The target is a type 11 methyltransferase from Bacteroidota, or possibly one domain of it.

Target sequence: MVEVFKTNIKERTQARAIFEILSKHFPYFKINFDLEDCDKILRIEGEGISNERIISLITTNGYYCQILE

Starting antibody Fv, numbered sequentially along each chain: VH: EVQLVESGGGLVQPGGSLRLSCAASGFLFRTFIMNWVRQAPGKGLEWVGEIKTKHSGGTTHYAESVKGRFTISRDDSKNSLYLQMNSLKTEDTAVYYCARLFRGLFSPKDSEFNKQPWGQGTTVTVSS VL: DIVMTQTPLSLSVTPGQPASISCKSSQSLVDSDGGTYLNWVLQKPGQSPQRLIYEVSNRDSGVPDRFSGSGSGTDFTLKISRVEAEDVGVYYCMQRLGYPTFGQGTKLEIK

Backbone model:
Amino acid sequence: MVEVFKTNIKERTQARAIFEILSKHFPYFKINFDLEDCDKILRIEGEGISNERIISLITTNGYYCQILE
Amino acid sequence: EVQLVESGGGLVQPGGSLRLSCAASGFLFRTFIMNWVRQAPGKGLEWVGEIKTKHSGGTTHYAESVKGRFTISRDDSKNSLYLQMNSLKTEDTAVYYCARLFRGLFSPKDSEFNKQPWGQGTTVTVSS
Amino acid sequence: DIVMTQTPLSLSVTPGQPASISCKSSQSLVDSDGGTYLNWVLQKPGQSPQRLIYEVSNRDSGVPDRFSGSGSGTDFTLKISRVEAEDVGVYYCMQRLGYPTFGQGTKLEIK
């Protein structure tokens, strides 16, 4: 399954830091960022994705994160 | 698997119109910017235009050579990209490709996110 | 629009010899996010284009390590350390900083 999130992660260095955190907590998820998009998209592909856990990790690290409607 | 399939090409007279379609599968089409690229016989690749995602406003941009004559649209419910071509000229004769040319970060090499699919192309011939 | 200029436009190479293709952009391809958005695309005879290299130097899956990309800012190079018959085709540099634009193409042939 694929889940897509709107964020305010604007810089490649910020995205790399969040990528490392997400990869540590979810080593089997496939993750990318699309910073060209005005919504600073985070895409996650995997089984059993918990949107609440993803949002919590990102917001705890100081960034906005919501499911992209 | 990630696929793009163009259709709708054919022979048309100068001044005529033609509508191309591109069917997408194997990825979340609604979250990607989509592009049309063309190649005239024996020539190089020429970008035709793009359409952004609906959540980014669905805006379109065009190469100067087609601006005002071509219109790109998308139907996310059908995973489809379209190119409406009006006022066709002989210099519009080309193979037309749809392509996902996005520039994602950190995509694993074995993920669909890392792929940059092109369709097989559909041929448009504008001739008297 | 960002203009991409390739040199040479044609190469004829003896098998096993190296090849090098230059690409220059009319402006820096470094974005505000720190990334450099220059790709190399190959179109083999009778086929659709396919990306070989993204973000200057990253090889796509299945691309042999004899292909390498380098460069920065406005000047970029694609190198093939040992050309093989299967490398025949037209090579394009393409920028993705803004609206995609392509170089003129470099046709690679075997001597």

However plausible, the structures and binding effects described here are predictions, not measurements.

In the first trial, VH S56 hydrogen-bonds to target D37, while VH L105 lies against target R12 and L35 and pairs with the backbone of F33. Is VH S56L/L105I expected to enhance or reduce affinity?

It is expected to reduce it, so the starting design remains the parent sequence. No reliable binding pose emerges, leaving no contacts to explain the loss.

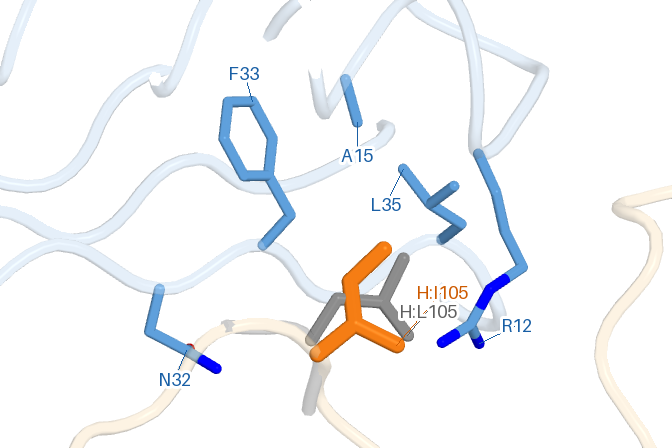
VH L105I near target R12, F33 and L35, with the old side chain gray, the new one orange and target residues blue. Dashes in these pictures mark polar contacts in a single prediction; the text follows the consensus of the predictions, so the two can differ.

VH R30 only grazes target L68 and E69, and VL G35 just reaches target R12. Should VH R30V with VL G35R bind less or more avidly than the parent sequence?

Far less avidly, by prediction, and the complex cannot be modelled with confidence. An arginine beside target R12 might cause crowding and repulsion, but either change could be responsible.

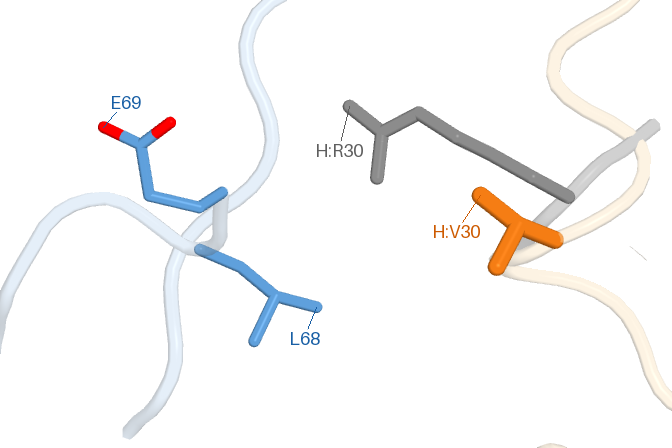
VH R30V with target L68 and E69.

In CDR-H3, VH F106 rests on target F33 and the helix residues A15, R16 and F19, while VH P108 touches target K30. Would swapping the parent sequence for VH F106L/P108N improve binding?

Yes, an improvement is predicted, and both changes are kept. VH L106 covers the same patch and adds a backbone hydrogen bond to target F33. VH N108 still touches target K30 and bonds to the backbone of I31 through its own backbone and side chain, although VH H55 loses its bond to target D39. Replacing proline supplies a backbone NH, which probably helps the loop pair with this target strand.

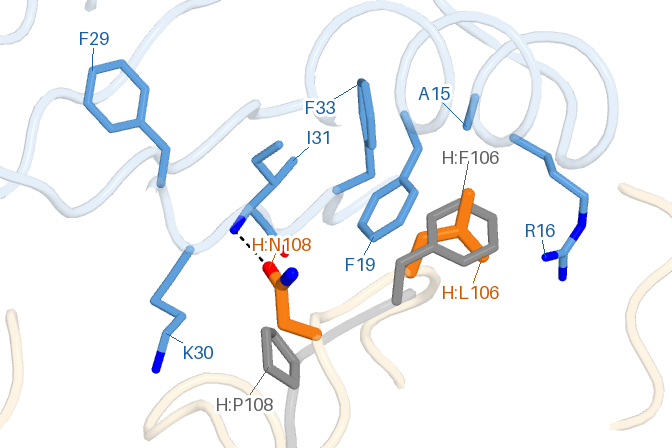
VH F106L/P108N with target A15, R16, F19, K30, I31 and F33.

VH R103 leans on target E36, and VH S111 on target K30. What's the verdict on VH R103N/S111R?

Unfavourable, with weaker predicted binding. VH N103 scarcely reaches target E36, VH R111 finds no stable partner, and VH N108 trades its contact with target K30 for a bond to the backbone of F29. Taking positive charge away from a glutamate and adding it near a lysine plausibly suits neither site.

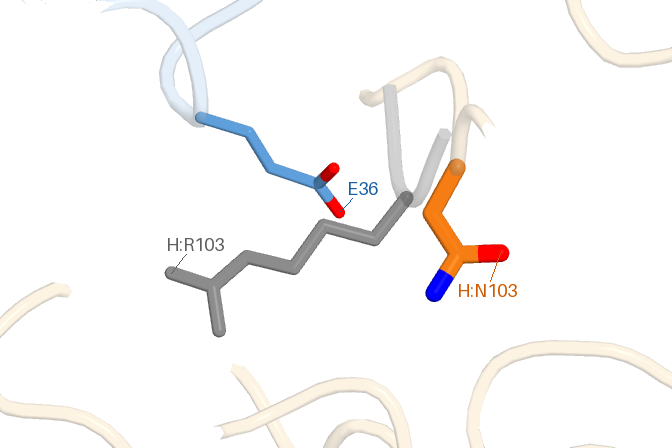
VH R103N with target E36.

VH T31 touches target V4 and hydrogen-bonds to R43 through both backbone and side chain, while VH S107 bonds to target N32. Is VH T31Q/S107F expected to raise or lower affinity?

It is expected to lower it. VH Q31 lacks the side-chain bond to target R43. VH F107 moves onto target A15, R16, F19 and F33, while VH L106 loses target A15 and R16, and VH N108 loses its backbone pairing with target I31. The ring seems to compete with its neighbour for an occupied patch.

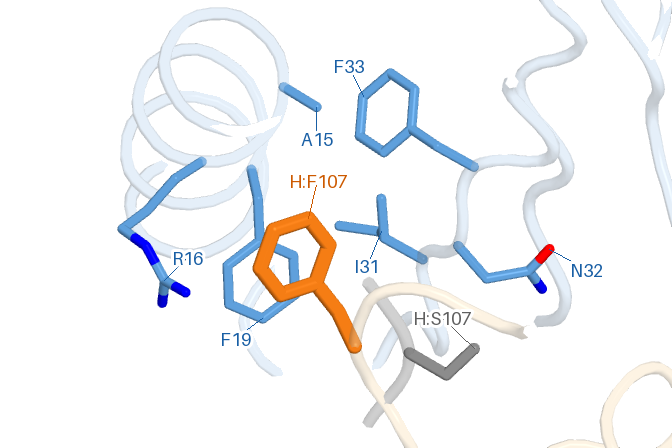
VH S107F with target A15, R16, F19, N32 and F33.

VH L105 now contacts target R12, F33 and L35, and VH S107 still bonds to target N32. Would VH L105S/S107T improve on the parent sequence?

Yes, modelled binding improves, and this becomes the parent sequence. VH S105 keeps the backbone pairing with target F33 and hydrogen-bonds to target R12 and the backbone of L35. VH T107 sits against target N32 and bonds to the backbone of I31. Small hydroxyl side chains may suit this accessible target backbone, though the trial cannot divide the credit.

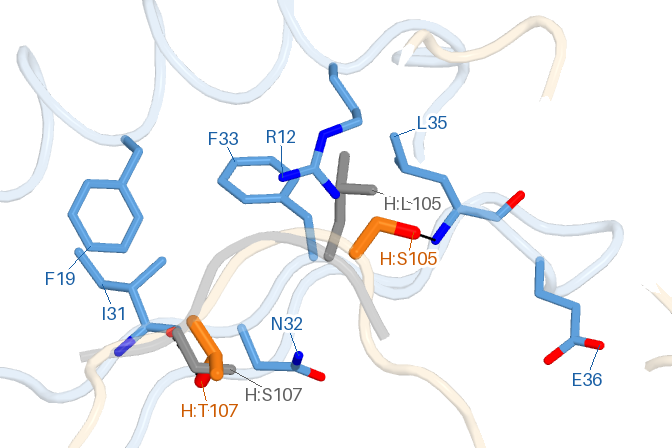
VH L105S/S107T with target R12, I31, N32, F33 and L35.

VH E112, in CDR-H3, makes no lasting contact with the target. What's the verdict on VH E112D?

Favourable: predicted binding improves, and the change is carried forward. The aspartate has no steady partner either, while VH L28 leaves target V2 and VH S105 loses its bond to target L35. The contacts do not explain the gain.

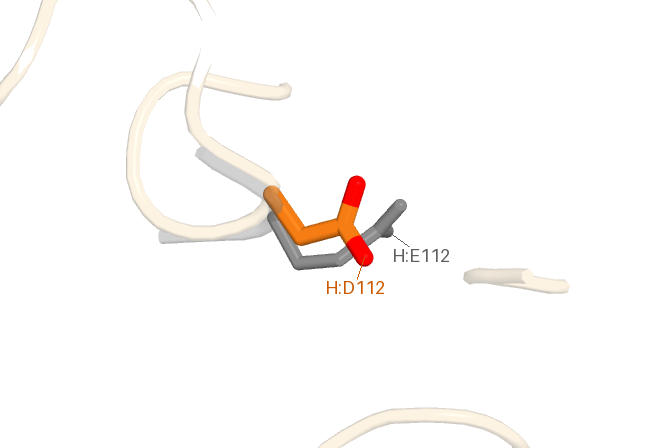
VH E112D, with no target residue close enough to draw.

VH F32, in CDR-H1, lies against target R43, and VH R103 against target E36. Is VH F32M/R103Y expected to strengthen or weaken binding?

It is expected to weaken it greatly. VH M32 still meets target R43, but VH Y103 leaves target E36 and only brushes N32. Despite new hydrogen bonds elsewhere, VH F102 loses target N32, and VH D110 loses its salt bridge to target K30. Removing an aromatic face from an arginine, or a positive charge from a glutamate, could each be costly.

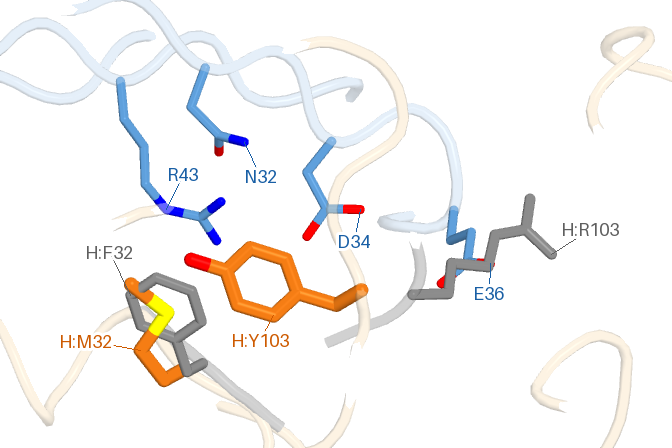
VH F32M/R103Y with target N32, D34, E36 and R43.

VH F102 rests on target N32 and D34, while VH N108 touches target F19 and K30 and bonds to I31. Should VH F102L/N108L bind less or more avidly than the parent sequence?

Less avidly, as modelled. VH L102 has no stable target contact. VH L108 touches target S23 and I31 and keeps the backbone pairing, but its side chain cannot hydrogen-bond. VH T107 also loses its bond to target I31, and VH D110 its salt bridge to target K30, so a weakened polar network is a likely cause.

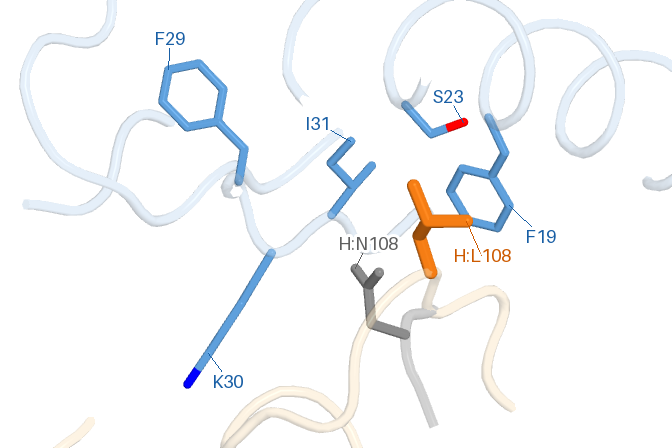
VH N108L with target F19, S23, K30 and I31.

VL E55, in CDR-L2, forms a salt bridge with target R12, as does VL R96, in CDR-L3, with target E36. Would switching to VL E55Q/R96K improve binding?

Yes, the prediction is an improvement, and both changes join the parent sequence. VL Q55 hydrogen-bonds to target R12, and VL K96 preserves the bridge to target E36. VL Y37 loses its bond to target R12, and VH F113 its contact with target I44. A neutral partner apparently suffices at VL 55, but the contacts offer no clear reason for the gain.

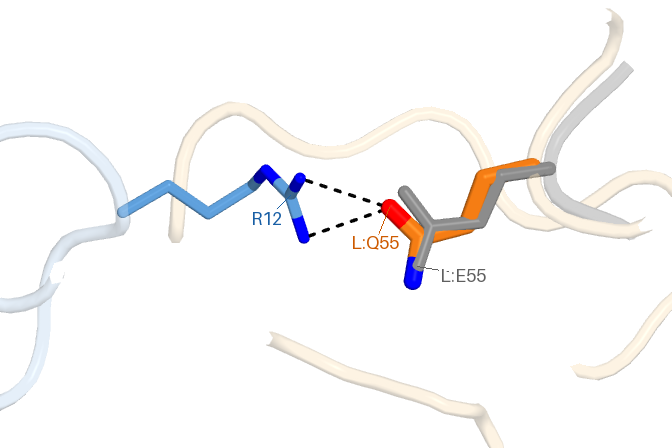
VL E55Q with target R12.

VH F102 still covers target N32 and D34. What's the verdict on VH F102L alone?

Neutral: predicted binding is about the same, and the parent sequence stays. The leucine makes no steady target contact, VH S111 leaves target K30, and VL D33 leaves target L35. These contacts appear dispensable, which points to VH N108L as the likelier cause of the earlier loss.

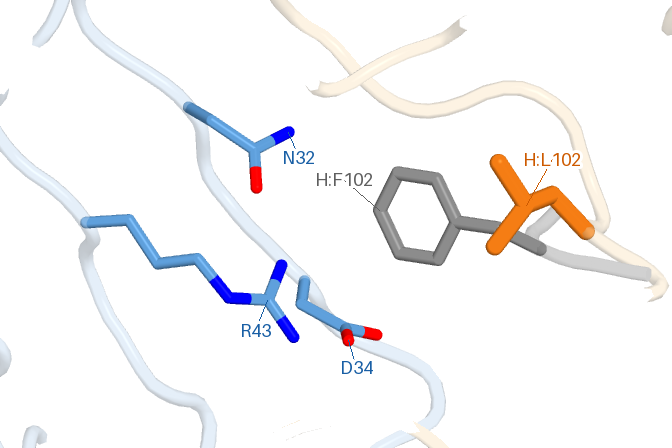
VH F102L with target N32, D34 and R43.

VH S56, in CDR-H2, now only skims target D37 and C38. Is VH S56A expected to enhance or reduce affinity?

It is expected to do neither, and the change is not kept. Alanine just brushes target C38, suggesting that the hydroxyl adds little beside this target loop.

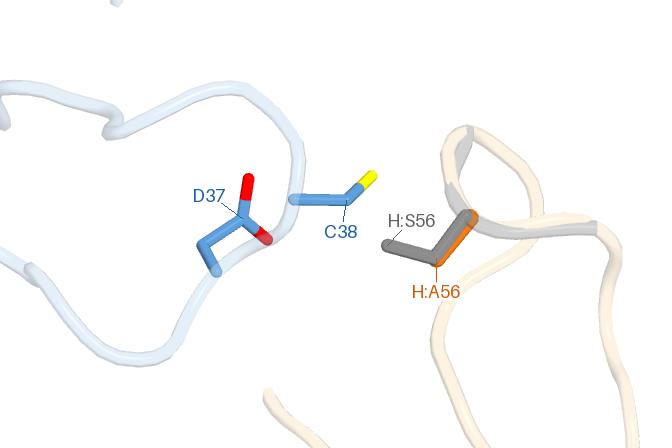
VH S56A with target D37 and C38.

VH F32 continues to lie against target R43. Should VH F32L bind less or more avidly than the parent sequence?

Far less avidly, according to the prediction. Leucine hardly reaches target R43, VH T31 loses its side-chain bond to that arginine, and VH F102 leaves target N32 and D34. New hydrogen bonds form elsewhere, but VH E50 also approaches the like-charged target E36. The ring probably offers a cation–π interaction that positions target R43, something neither leucine nor the earlier methionine can supply.

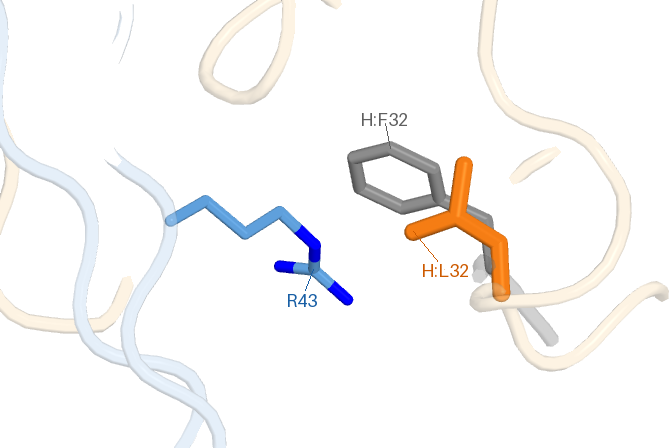
VH F32L with target R43.

Neither VH K115, in CDR-H3, nor VL P100, in CDR-L3, touches the target consistently. Would VH K115P with VL P100A improve on the parent sequence?

No, a setback is predicted. Neither new residue engages the target. VH L28 regains target V2, but VH F102 loses target N32 and VH S111 loses target K30. Adding one proline and removing another may act indirectly, through loop shape.

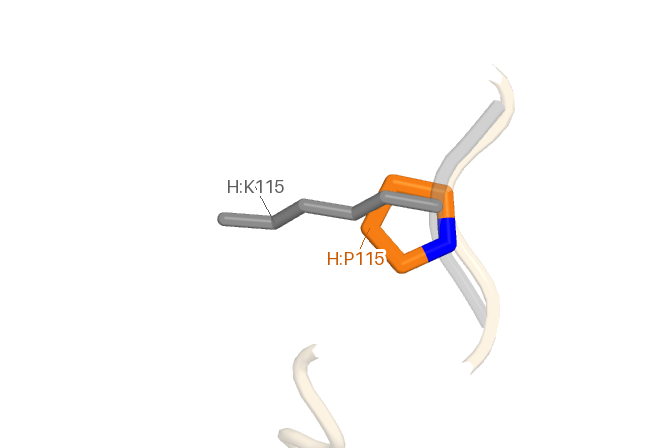
VH K115P, with no target residue close enough to draw.

VH S105 by now makes only glancing contact with target F33 and D34. What's the verdict on the reversion VH S105L?

Unfavourable: computed binding weakens, so serine stays. Leucine again lies against target R12, F33 and L35, while target V2 gains VH L28 and loses VH F113. The added packing does not account for a loss, but a small polar residue may fit the loop better, which is also compatible with the earlier isoleucine trial.

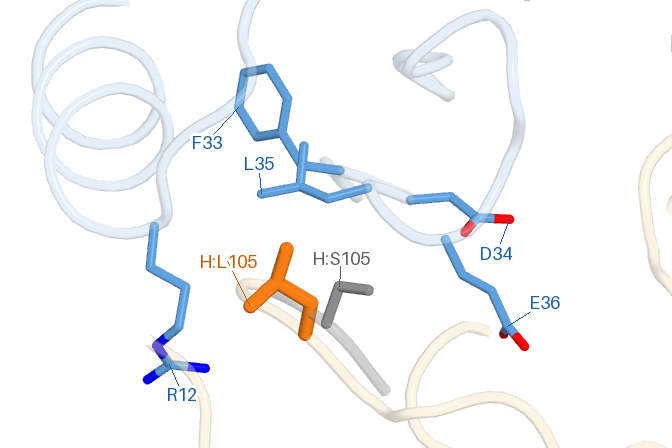
VH S105L with target R12, F33, D34 and L35.

The best design overall carries VH L105S/F106L/S107T/P108N/E112D and VL E55Q/R96K. It is predicted to bind far better than the starting design, with a confidently modelled interface.

Final sequence: VH: EVQLVESGGGLVQPGGSLRLSCAASGFLFRTFIMNWVRQAPGKGLEWVGEIKTKHSGGTTHYAESVKGRFTISRDDSKNSLYLQMNSLKTEDTAVYYCARLFRGSLTNKDSDFNKQPWGQGTTVTVSS VL: DIVMTQTPLSLSVTPGQPASISCKSSQSLVDSDGGTYLNWVLQKPGQSPQRLIYQVSNRDSGVPDRFSGSGSGTDFTLKISRVEAEDVGVYYCMQKLGYPTFGQGTKLEIK

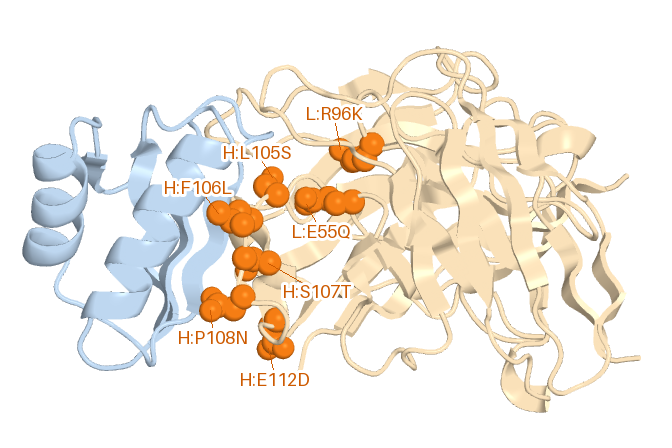
The final complex, with the target pale blue, the binder pale orange and side chains that differ from the start as orange spheres.

The predictions favor a CDR-H3 that pairs with the target backbone at I31 and F33. The preferred combination is a small polar residue at VH 105, leucine at VH 106 against the target helix, and hydrogen-bonding threonine and asparagine at VH 107 and 108. VH F113 spans the neighbouring target strands, and aspartate is preferred to glutamate at VH 112 for reasons the contacts do not reveal.

They also favor an aromatic ring at VH 32 and threonine at VH 31 around target R43, positive side chains at VH 103 and VL 96 near target E36, and a hydrogen-bonding partner at VL 55 for target R12. VH 56 tolerates alanine and VH 102 tolerates leucine. The predictions argue most directly against losing the ring at VH 32 or restoring leucine at VH 105. On the weaker evidence of paired changes, they also discourage a large ring at VH 107, a hydrophobic side chain at VH 108, arginine at VH 111 or VL 35, and adding proline at VH 115 while removing it at VL 100.